Student: The target is a transposase IS200-like domain-containing protein from Lentisphaerota: MTHRCHDRKFLLKFIGDRRRYIELLRQMSRSYKVDILGYMVTSNHVHLLLWARDPAEISEGLRFLEGTAAQKYNRRKGRSGSFWSGRYKSTLIQDGFHLGRCMFYIDLNMVRNGQVDHPREWFGSSYVETSGKRKRSLIVNRDLLIRKTGHSSEEEFTSWYENTLKEKIRRKELAREPFWSESLAVGDKEWVSGIASRIHLGKKELSRAEPSSSGKSLKVREEPASYYVKGGKRSNQALSRAL

The starting minibinder is: MKKITFDEFDKKVKKELKKLKKEIKKIKEKDEDSEIALLSAIEKFKDKIEKLLKKYKPDNNDKFFFYIYLSIRIKEALLDGDDELYVLIDIDFS

Predicted complex (target, then binder):
């Protein structure tokens, strides 16, 4: 039975499916004390950059999102006895520079994949909200994002955001950076070490993230280095095996 | 094994999470190497959740997102709850 196997890889294949998922994100953002700082919804992947003072709100909001999304999808597609095996990762991100770097990484996803030339061209991107071009029915908490990336005004942030996107695309600073989706935490060396120590995962080797561009000069060498630590093969596998 | 409702499942899961948080706090207060004890506590917690899942029998979509939920709650318990968290969630539907 071959044609059904192909369809299972692309649960959000149609733009209508992606639009419905984005509407659920809006409902989550209004119902829970969790802020969405960015999103990227593709045919087979979702990237969510989230913040909360209480981590339980993140998990409760995601639980609402998954319950509602799965119910509506299965009903609309007429699925029964179906299964799917997705993979998920959750990575802790330090605020400031590292949060901004993460934001650009997810915003450039479809440019990196060659599907569009700019994030503005992808409906599933939060770019239209982050850039300030959309003023109504917002999902992204732009004011929080501006402050947590270290900017003091909307104008400063918007100029920086647009210029940085433009320069990354022009310089082809689009390399894959698997550490965003494969790590326990990403941030300054001291911060990442503190997270690893507090979780008591034993001594873990910290890794330094390489800049996405090389050989092109100027502003890249002024950026602080990002460090990351993996959750360890056992910690991720233990969660999956037990669950 | 009798099936339980979502509300019963949810209540029992949250009760086990509270127990896990309390046990982790006690382990960290001891003046000794706590890694083995923490892993044992987490494994015991996961065993109890597995039994609850067999009674609740969620479909695969619900189970998938429930695992995301648990991953975050276990990290919260290990970090002892005082941190503001910025989290990248990466979901692959393939």
């Amino acid at each position: 039975m071959t044609h059904r196997c192909h369809d299972r890889k692309f649960l959000l294949k149609f733009i209508g499916d992606r639009r419905r998922y984005i509407e659920l994100l809006r409902q989550m953002s209004r119902s829970y004390k969790v802020d969405i700082l960015g999103y990227m919804v593709t045919s087979n992947h979702v990237h969510l950059l989230l913040w909360a003072r209480d981590p339980a709100e993140i998990s409760e909001g995601l639980r609402f999102l998954e319950g509602t999304a799965a119910q509506k999808y299965n009903r609309r597609k007429g699925r029964s006895g179906s299964f799917w095996s997705g993979r998920y990762k959750s990575t802790l991100i330090q605020d400031g520079f590292h949060l901004g770097r993460c934001m650009f990484y997810i915003d450039l996803n479809m440019v990196r994949n060659g599907q569009v030339d700019h994030p503005r061209e992808w409906f599933g991107s939060s770019y239209v909200e982050t850039s300030g071009k959309r003023k109504r029915s917002l999902i992204v908490n732009r004011d929080l994002l501006i402050r947590k990336t270290g900017h003091s005004s909307e104008e400063e942030f918007t100029s920086w955001y647009e210029n940085t996107l433009k320069e990354k695309i022009r310089r082809k600073e689009l390399a894959r950076e698997p550490f965003w989706s494969e790590s326990l935490a990403v941030g300054d060396k001291e911060w990442v070490s503190g997270i690893a120590s507090r979780i008591h995962l034993g001594k873990k080797e910290l890794s330094r993230a390489e800049p996405s561009s090389s050989g092109k000069s100027l502003k890249v060498r002024e950026e602080p280095a990002s460090y990351y630590v993996k959750g360890g093969k056992r910690s991720n596998q233990a969660l999956s095996r037990a669950l | 094994m009798k099936k339980i409702t979502f509300d019963e499942f949810d209540k029992k899961v949250k009760k086990e999470l509270k127990k896990l948080k309390k046990e982790i706090k006690k382990i960290k207060e001891k003046d000794e190497d706590s890694e083995i004890a923490l892993l044992s506590a987490i494994e015991k917690f996961k065993d109890k959740i597995e039994k609850l899942l067999k009674k609740y029998k969620p479909d695969n979509n619900d189970k998938f997102f429930f695992y995301i939920y648990l991953s975050i709650r276990i990290k919260e318990a290990l970090l002892d709850g005082d941190d503001e968290l910025y989290v990248l969630i990466d979901i692959d539907f393939s």

Tutor: All structures and binding effects here are computed predictions, not experimental measurements.

Student: What does Leu85Phe/Phe93Tyr do to the binder?

Tutor: Leu85, on the binder's strand, touches target Pro55 and Leu92 and bonds to Ala52's backbone. Phe93, in the loop beyond, rests against target Leu12, Val46 and Trp84. The variant is expected to be a stronger binder and becomes the parent sequence. The pose shifts: Phe85 loses the backbone bond but reaches target Trp191, while Tyr93 hydrogen-bonds to target Tyr21 and Glu66. Either substitution could be responsible.

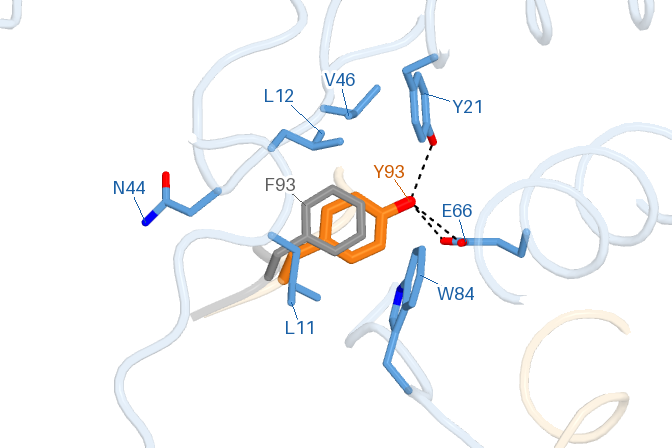
Phe93Tyr, with the old side chain gray, the new one orange, and target residues including Tyr21, Glu66 and Trp84 blue. In every panel, a dashed line is a polar contact in that particular model; a bond that most other predictions lack is treated as absent in the text.

Student: How about Phe85Pro/Tyr86Asp?

Tutor: Phe85 contacts target Leu92 and Trp191; Tyr86 lies against target Leu37, Trp51, Asp95 and Leu99. A much weaker binder is expected, with no reliable pose. Proline lacks the backbone NH used in strand pairing, and aspartate would bring negative charge into largely nonpolar surroundings beside Asp95. Both may hurt.

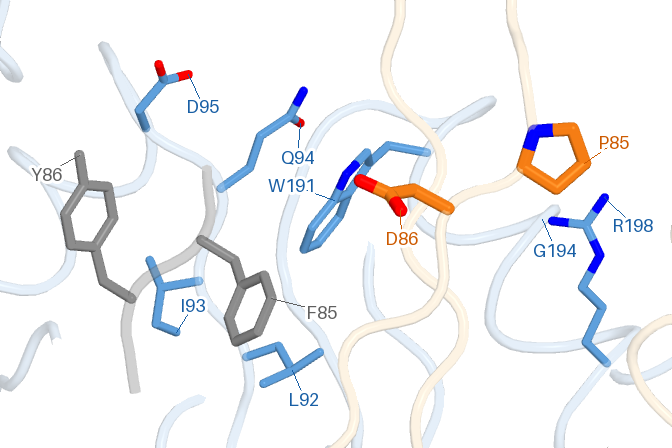
Phe85Pro/Tyr86Asp overlaid on the parent's pose, near target Leu92, Asp95 and Trp191.

Student: And removing two hydroxyls, with Tyr86Phe/Tyr93Phe?

Tutor: Tyr86 occupies that Leu37 and Leu99 patch, and Tyr93 bonds to target Tyr21 and Glu66. This is expected to be an equally strong binder, so the parent stays. Phe86 keeps the packing, while Phe93 loses both side-chain hydrogen bonds. Apparently neither hydroxyl is essential.

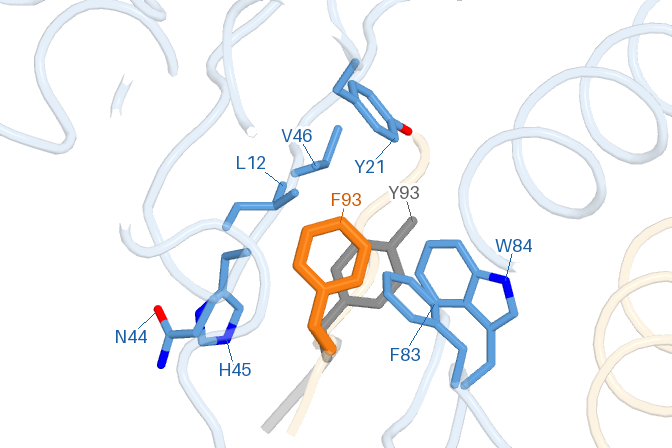
Tyr93Phe among target Leu12, Tyr21, Val46 and Trp84.

Student: What about Tyr67Trp/Tyr69Thr/Leu78Tyr?

Tutor: All sit on the binder's third helix. Tyr67 touches target Ala238 and Arg241, Tyr69 touches Ala56 and Ser59, and Leu78 meets Arg198 and Ile199. We expect a far weaker binder, and no dependable pose emerges. Larger rings at 67 and 78 may crowd the interface, or threonine may cover too little.

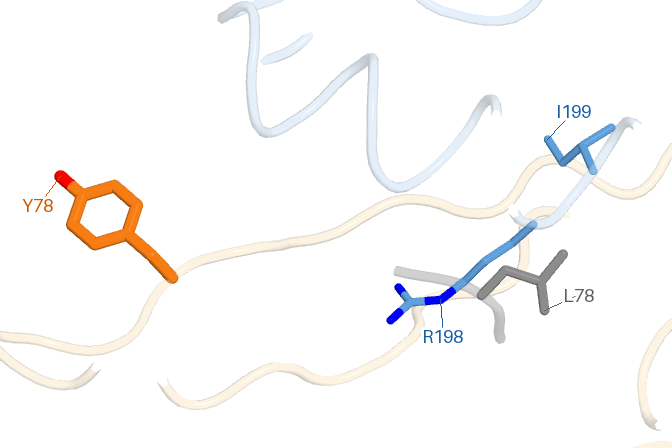
Leu78Tyr overlaid on the parent's pose, beside target Arg198 and Ile199.

Student: What comes of Leu53Val/Leu78Ile?

Tutor: Leu53, on the second helix, contacts target Ala238; Leu78 lies against Arg198 and Ile199. The result is expected to be a weaker binder, its placement uncertain. Both replacements stay hydrophobic but branch close to the backbone, which helices generally tolerate less well. That could explain the loss.

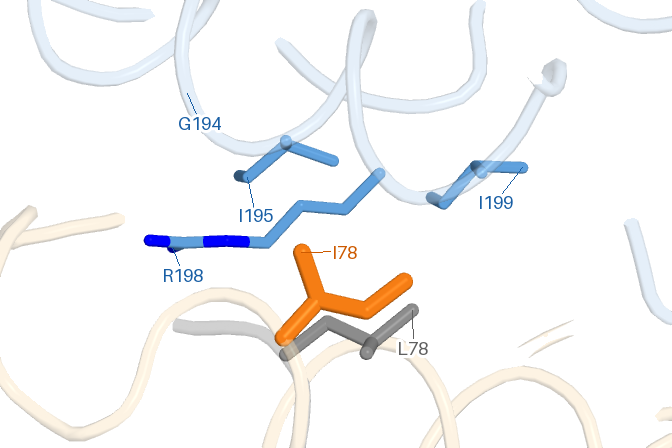
Leu78Ile overlaid on the parent's pose, with target Ile195, Arg198 and Ile199.

Student: And Glu84Arg/Asp90Leu/Tyr93His?

Tutor: Glu84, just before the strand, forms a salt bridge with target Lys148. Asp90, within it, hydrogen-bonds to target Ser181, and Tyr93 to Tyr21 and Glu66. Neither a stronger nor a weaker binder is expected. Arg84 now faces a like charge, Leu90 nestles against target His45 and His47, and His93 keeps the Glu66 bond. Added packing may offset the repulsion, or these positions may simply be forgiving.

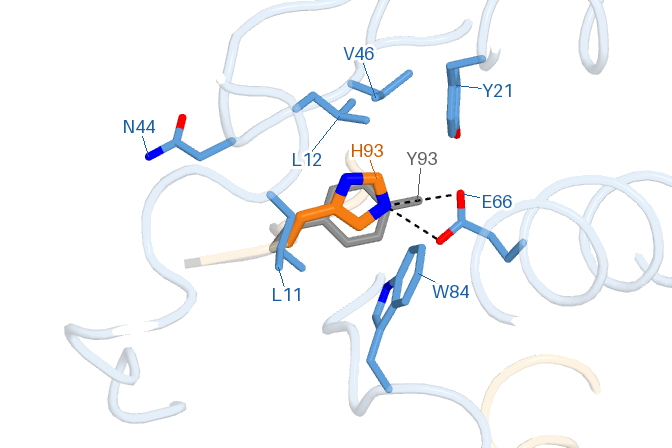
Tyr93His with target Tyr21, Glu66 and Trp84.

Student: How does Phe64Lys/Leu78Phe/Leu88Phe fare?

Tutor: On the third helix, Phe64 touches target Tyr88 and Leu78 touches Arg198 and Ile199. The strand's Leu88 fits against target Ile93, Cys102, Ile106 and Trp180. It is expected to be a much weaker binder, with no trustworthy pose. Lysine gives up an aromatic contact, and the phenylalanines may be too bulky. Every variant altering Leu78 has suffered, though always with other substitutions present.

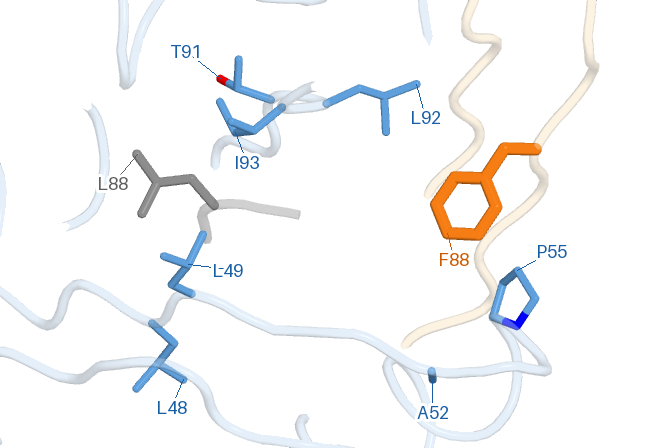
Leu88Phe overlaid on the parent's pose, near target Leu49, Thr91 and Ile93.

Student: What happens with Glu35Arg/Tyr93Ala?

Tutor: Glu35, on the second helix, has no lasting target contact, whereas Tyr93 touches target Leu11, Leu12, Tyr21 and Trp84. The variant is expected to be a comparable binder. Arg35 reaches target Leu201 and bonds to its backbone. Ala93 loses the ring's reach but retains the backbone bond to target Asn44. The ring seems dispensable, although Arg35 could be compensating.

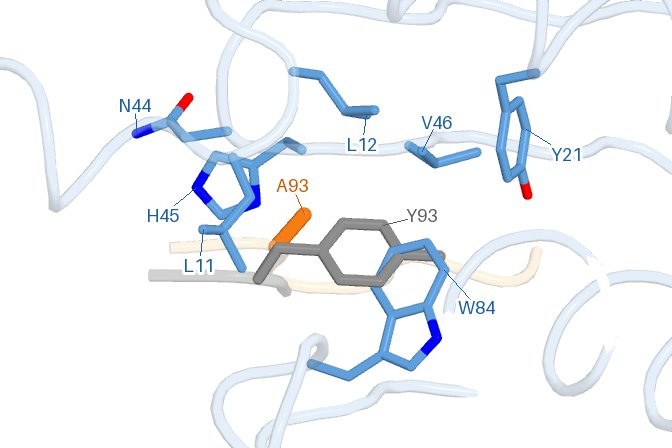
Tyr93Ala amid target Leu12, Tyr21, Asn44 and Trp84.

Student: And Tyr67Gly/Asp90Asn?

Tutor: Tyr67 leans on target Ala238 and Arg241, and Asp90 bonds to Ser181. Again the expectation is a binder of similar strength, leaving the parent in place. Gly67's backbone hydrogen-bonds to target Tyr88, and Asn90 bonds to target His47. Like leucine, asparagine preserves backbone pairing with target Lys89, which probably matters more than charge here.

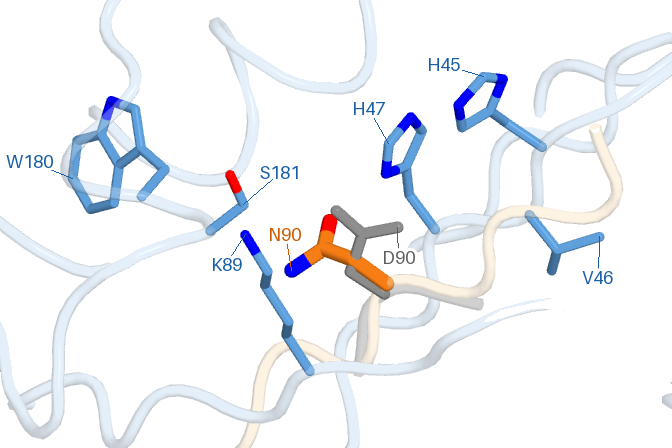
Asp90Asn beside target His47, Lys89 and Ser181.

Student: What does Asn60Asp/Arg73Tyr do?

Tutor: Both lie on the third helix. Asn60 grazes target Ser82; Arg73 touches Pro55 and forms a salt bridge with Asp54. A stronger binder is expected, and this becomes the parent sequence. Asp60 settles against target Ser82 and Ser85, and Tyr73 against Ala56. Closer packing might outweigh the lost salt bridge, but the contacts offer no clear explanation.

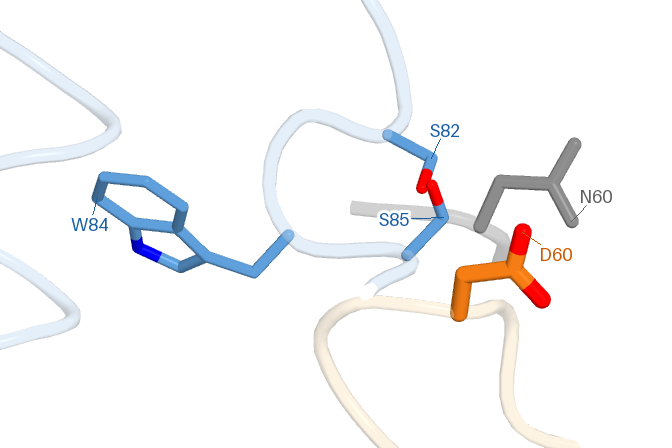
Asn60Asp, with the previous binder overlaid on the new pose, near target Ser82, Trp84 and Ser85.

Student: How about Tyr67Gln/Lys75Leu?

Tutor: Tyr67 still contacts target Ala238 and Arg241. Lys75, on the same helix, hydrogen-bonds to target Ser90 and Ala242 and lies along Leu92 and Leu184. This one is expected to be a weaker binder. Gln67 only brushes target Tyr88, and Leu75 retains just Leu92. Leucine cannot replace lysine's side-chain hydrogen bonds, a plausible cost, though glutamine may contribute.

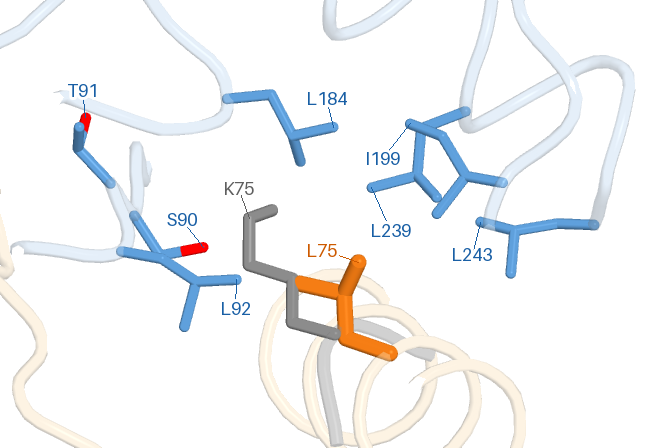
Lys75Leu with target Ser90, Leu92 and Leu184.

Student: And Ile72Val/Val87Tyr/Leu88Tyr?

Tutor: The third helix's Ile72 contacts target Pro55 and Ile58. Val87 and Leu88 pair through their backbones with target Leu50 and Thr91, and Leu88's side chain meets Cys102 and Trp180. The expected result is a far weaker binder without a credible pose. Two tyrosines may overfill the space around the strand, echoing the round with Phe88, while Val72 may lose packing.

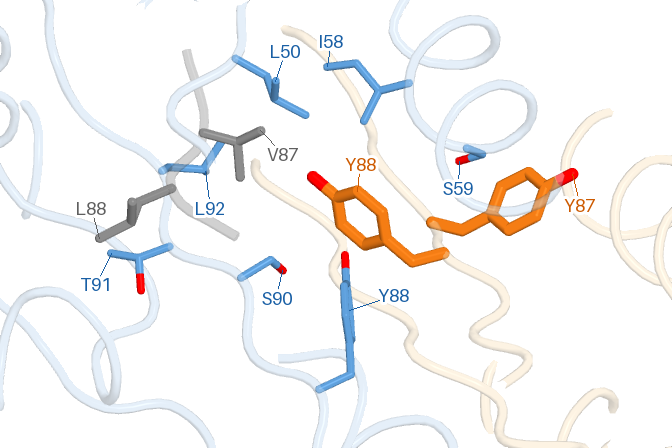
Val87Tyr/Leu88Tyr overlaid on the parent's pose, near target Leu50, Ile58 and Thr91.

Student: What about Phe65Leu/Tyr67Gln?

Tutor: Phe65, also on the third helix, covers target Glu66 and Gly67; the binder's Tyr67 meets Ala238 and Arg241. The pair is expected to make a weaker binder. Leu65 keeps the same partners, and Gln67 touches target Leu243. Both Gln67 variants decline, so glutamine is suspect, but the tolerated glycine suggests that losing the ring is not the whole reason.

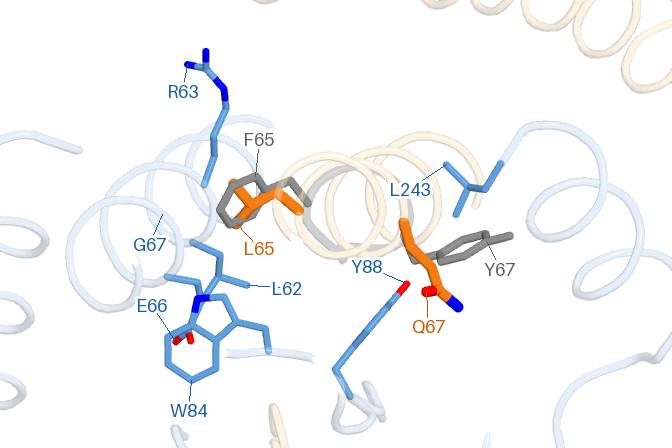
Phe65Leu/Tyr67Gln with target Glu66, Gly67 and Leu243.

Student: And Lys46Leu/Tyr86Ile?

Tutor: Lys46, on the second helix, touches target Gln237 and Leu239. Tyr86 contacts target Leu37, Trp51, Ile93 and Leu99. This is expected to be a stronger binder, and it becomes the parent sequence. Leu46 meets target Ala238, Leu239 and Ala242, while Ile86 trades Trp51 for Leu49. Leucine plausibly suits that nonpolar patch, and isoleucine favors strands; their contributions cannot be separated.

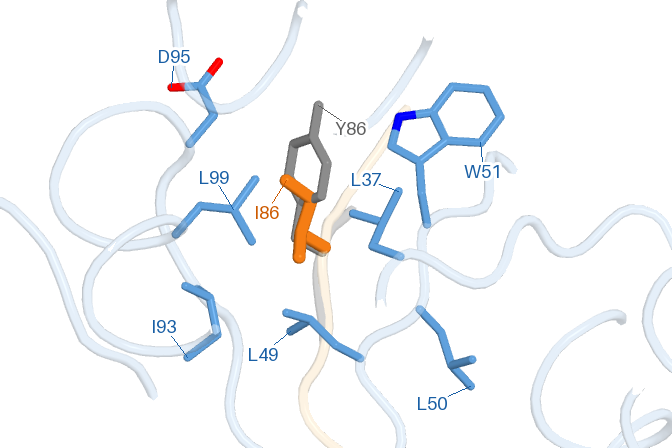
Tyr86Ile among target Leu37, Leu49, Ile93 and Leu99.

Student: What does Leu39Gln/Ser71Phe/Glu76Arg do?

Tutor: Leu39, on the second helix, skims target Ile199 and His200. On the third, Ser71 bonds to target Ala242's backbone and Glu76 hardly reaches Leu92. A much stronger binder is expected, so all three are kept. Gln39 hydrogen-bonds to target His200's backbone, Phe71 rests on Leu201, and Arg76 lies along Pro55 and Leu92. Firmer engagement of the target's 200–201 loop may help, as may removing a negative charge near target Asp54.

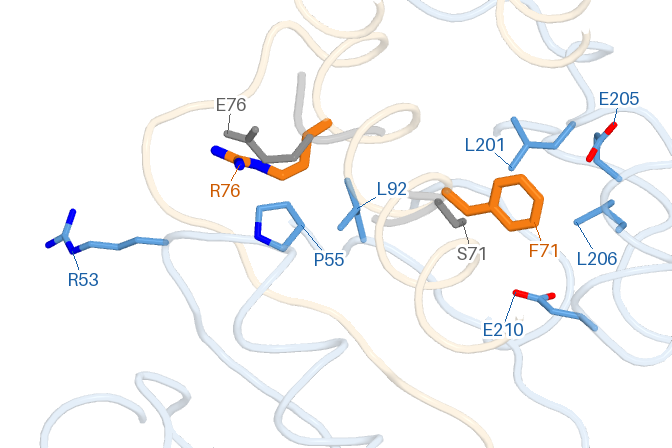
Ser71Phe/Glu76Arg with target Pro55, Leu92 and Leu201.

Student: Which design comes out best, and what does this target want?

Tutor: That last variant, expected to be a far stronger binder than the starting design: MKKITFDEFDKKVKKELKKLKKEIKKIKEKDEDSEIALQSAIEKFLDKIEKLLKKYKPDDNDKFFFYIYLFIYIKRALLDGDDEFIVLIDIDYS

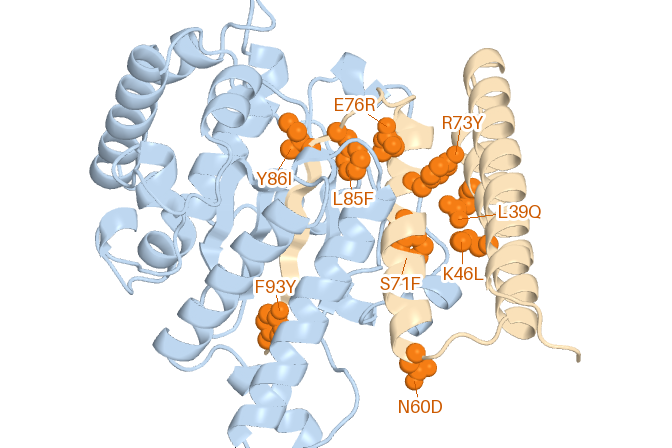
The final complex, target pale blue and binder pale orange, with side chains that differ from the start as orange spheres.

Tutor: The predictions favor a binder strand, residues 85–92, whose backbone pairs with target strands on both sides, around residues 46–52 and 87–93. They favor a hydrophobic residue at 85 and compact nonpolar ones at 86–88, with Ile86 against target Leu37 and Leu99, and Leu88 against Cys102 and Trp180. Positions 90 and 93 appear to accept varied side chains.

On the helices, the favored design keeps Phe64 and Phe65 against target Tyr88 and Leu62, Lys75 bonding to Ser90, and Leu78 against Ile195. It adds polar Gln39 for target His200's backbone, aromatic Phe71 for Leu201 and long Arg76 for Pro55 and Leu92.

The predictions argue against proline at 85, aspartate at 86, rings at 87 or 88, glutamine at 67, and replacing Lys75 or Leu78. Since substitutions always came in groups, each of these preferences remains an inference.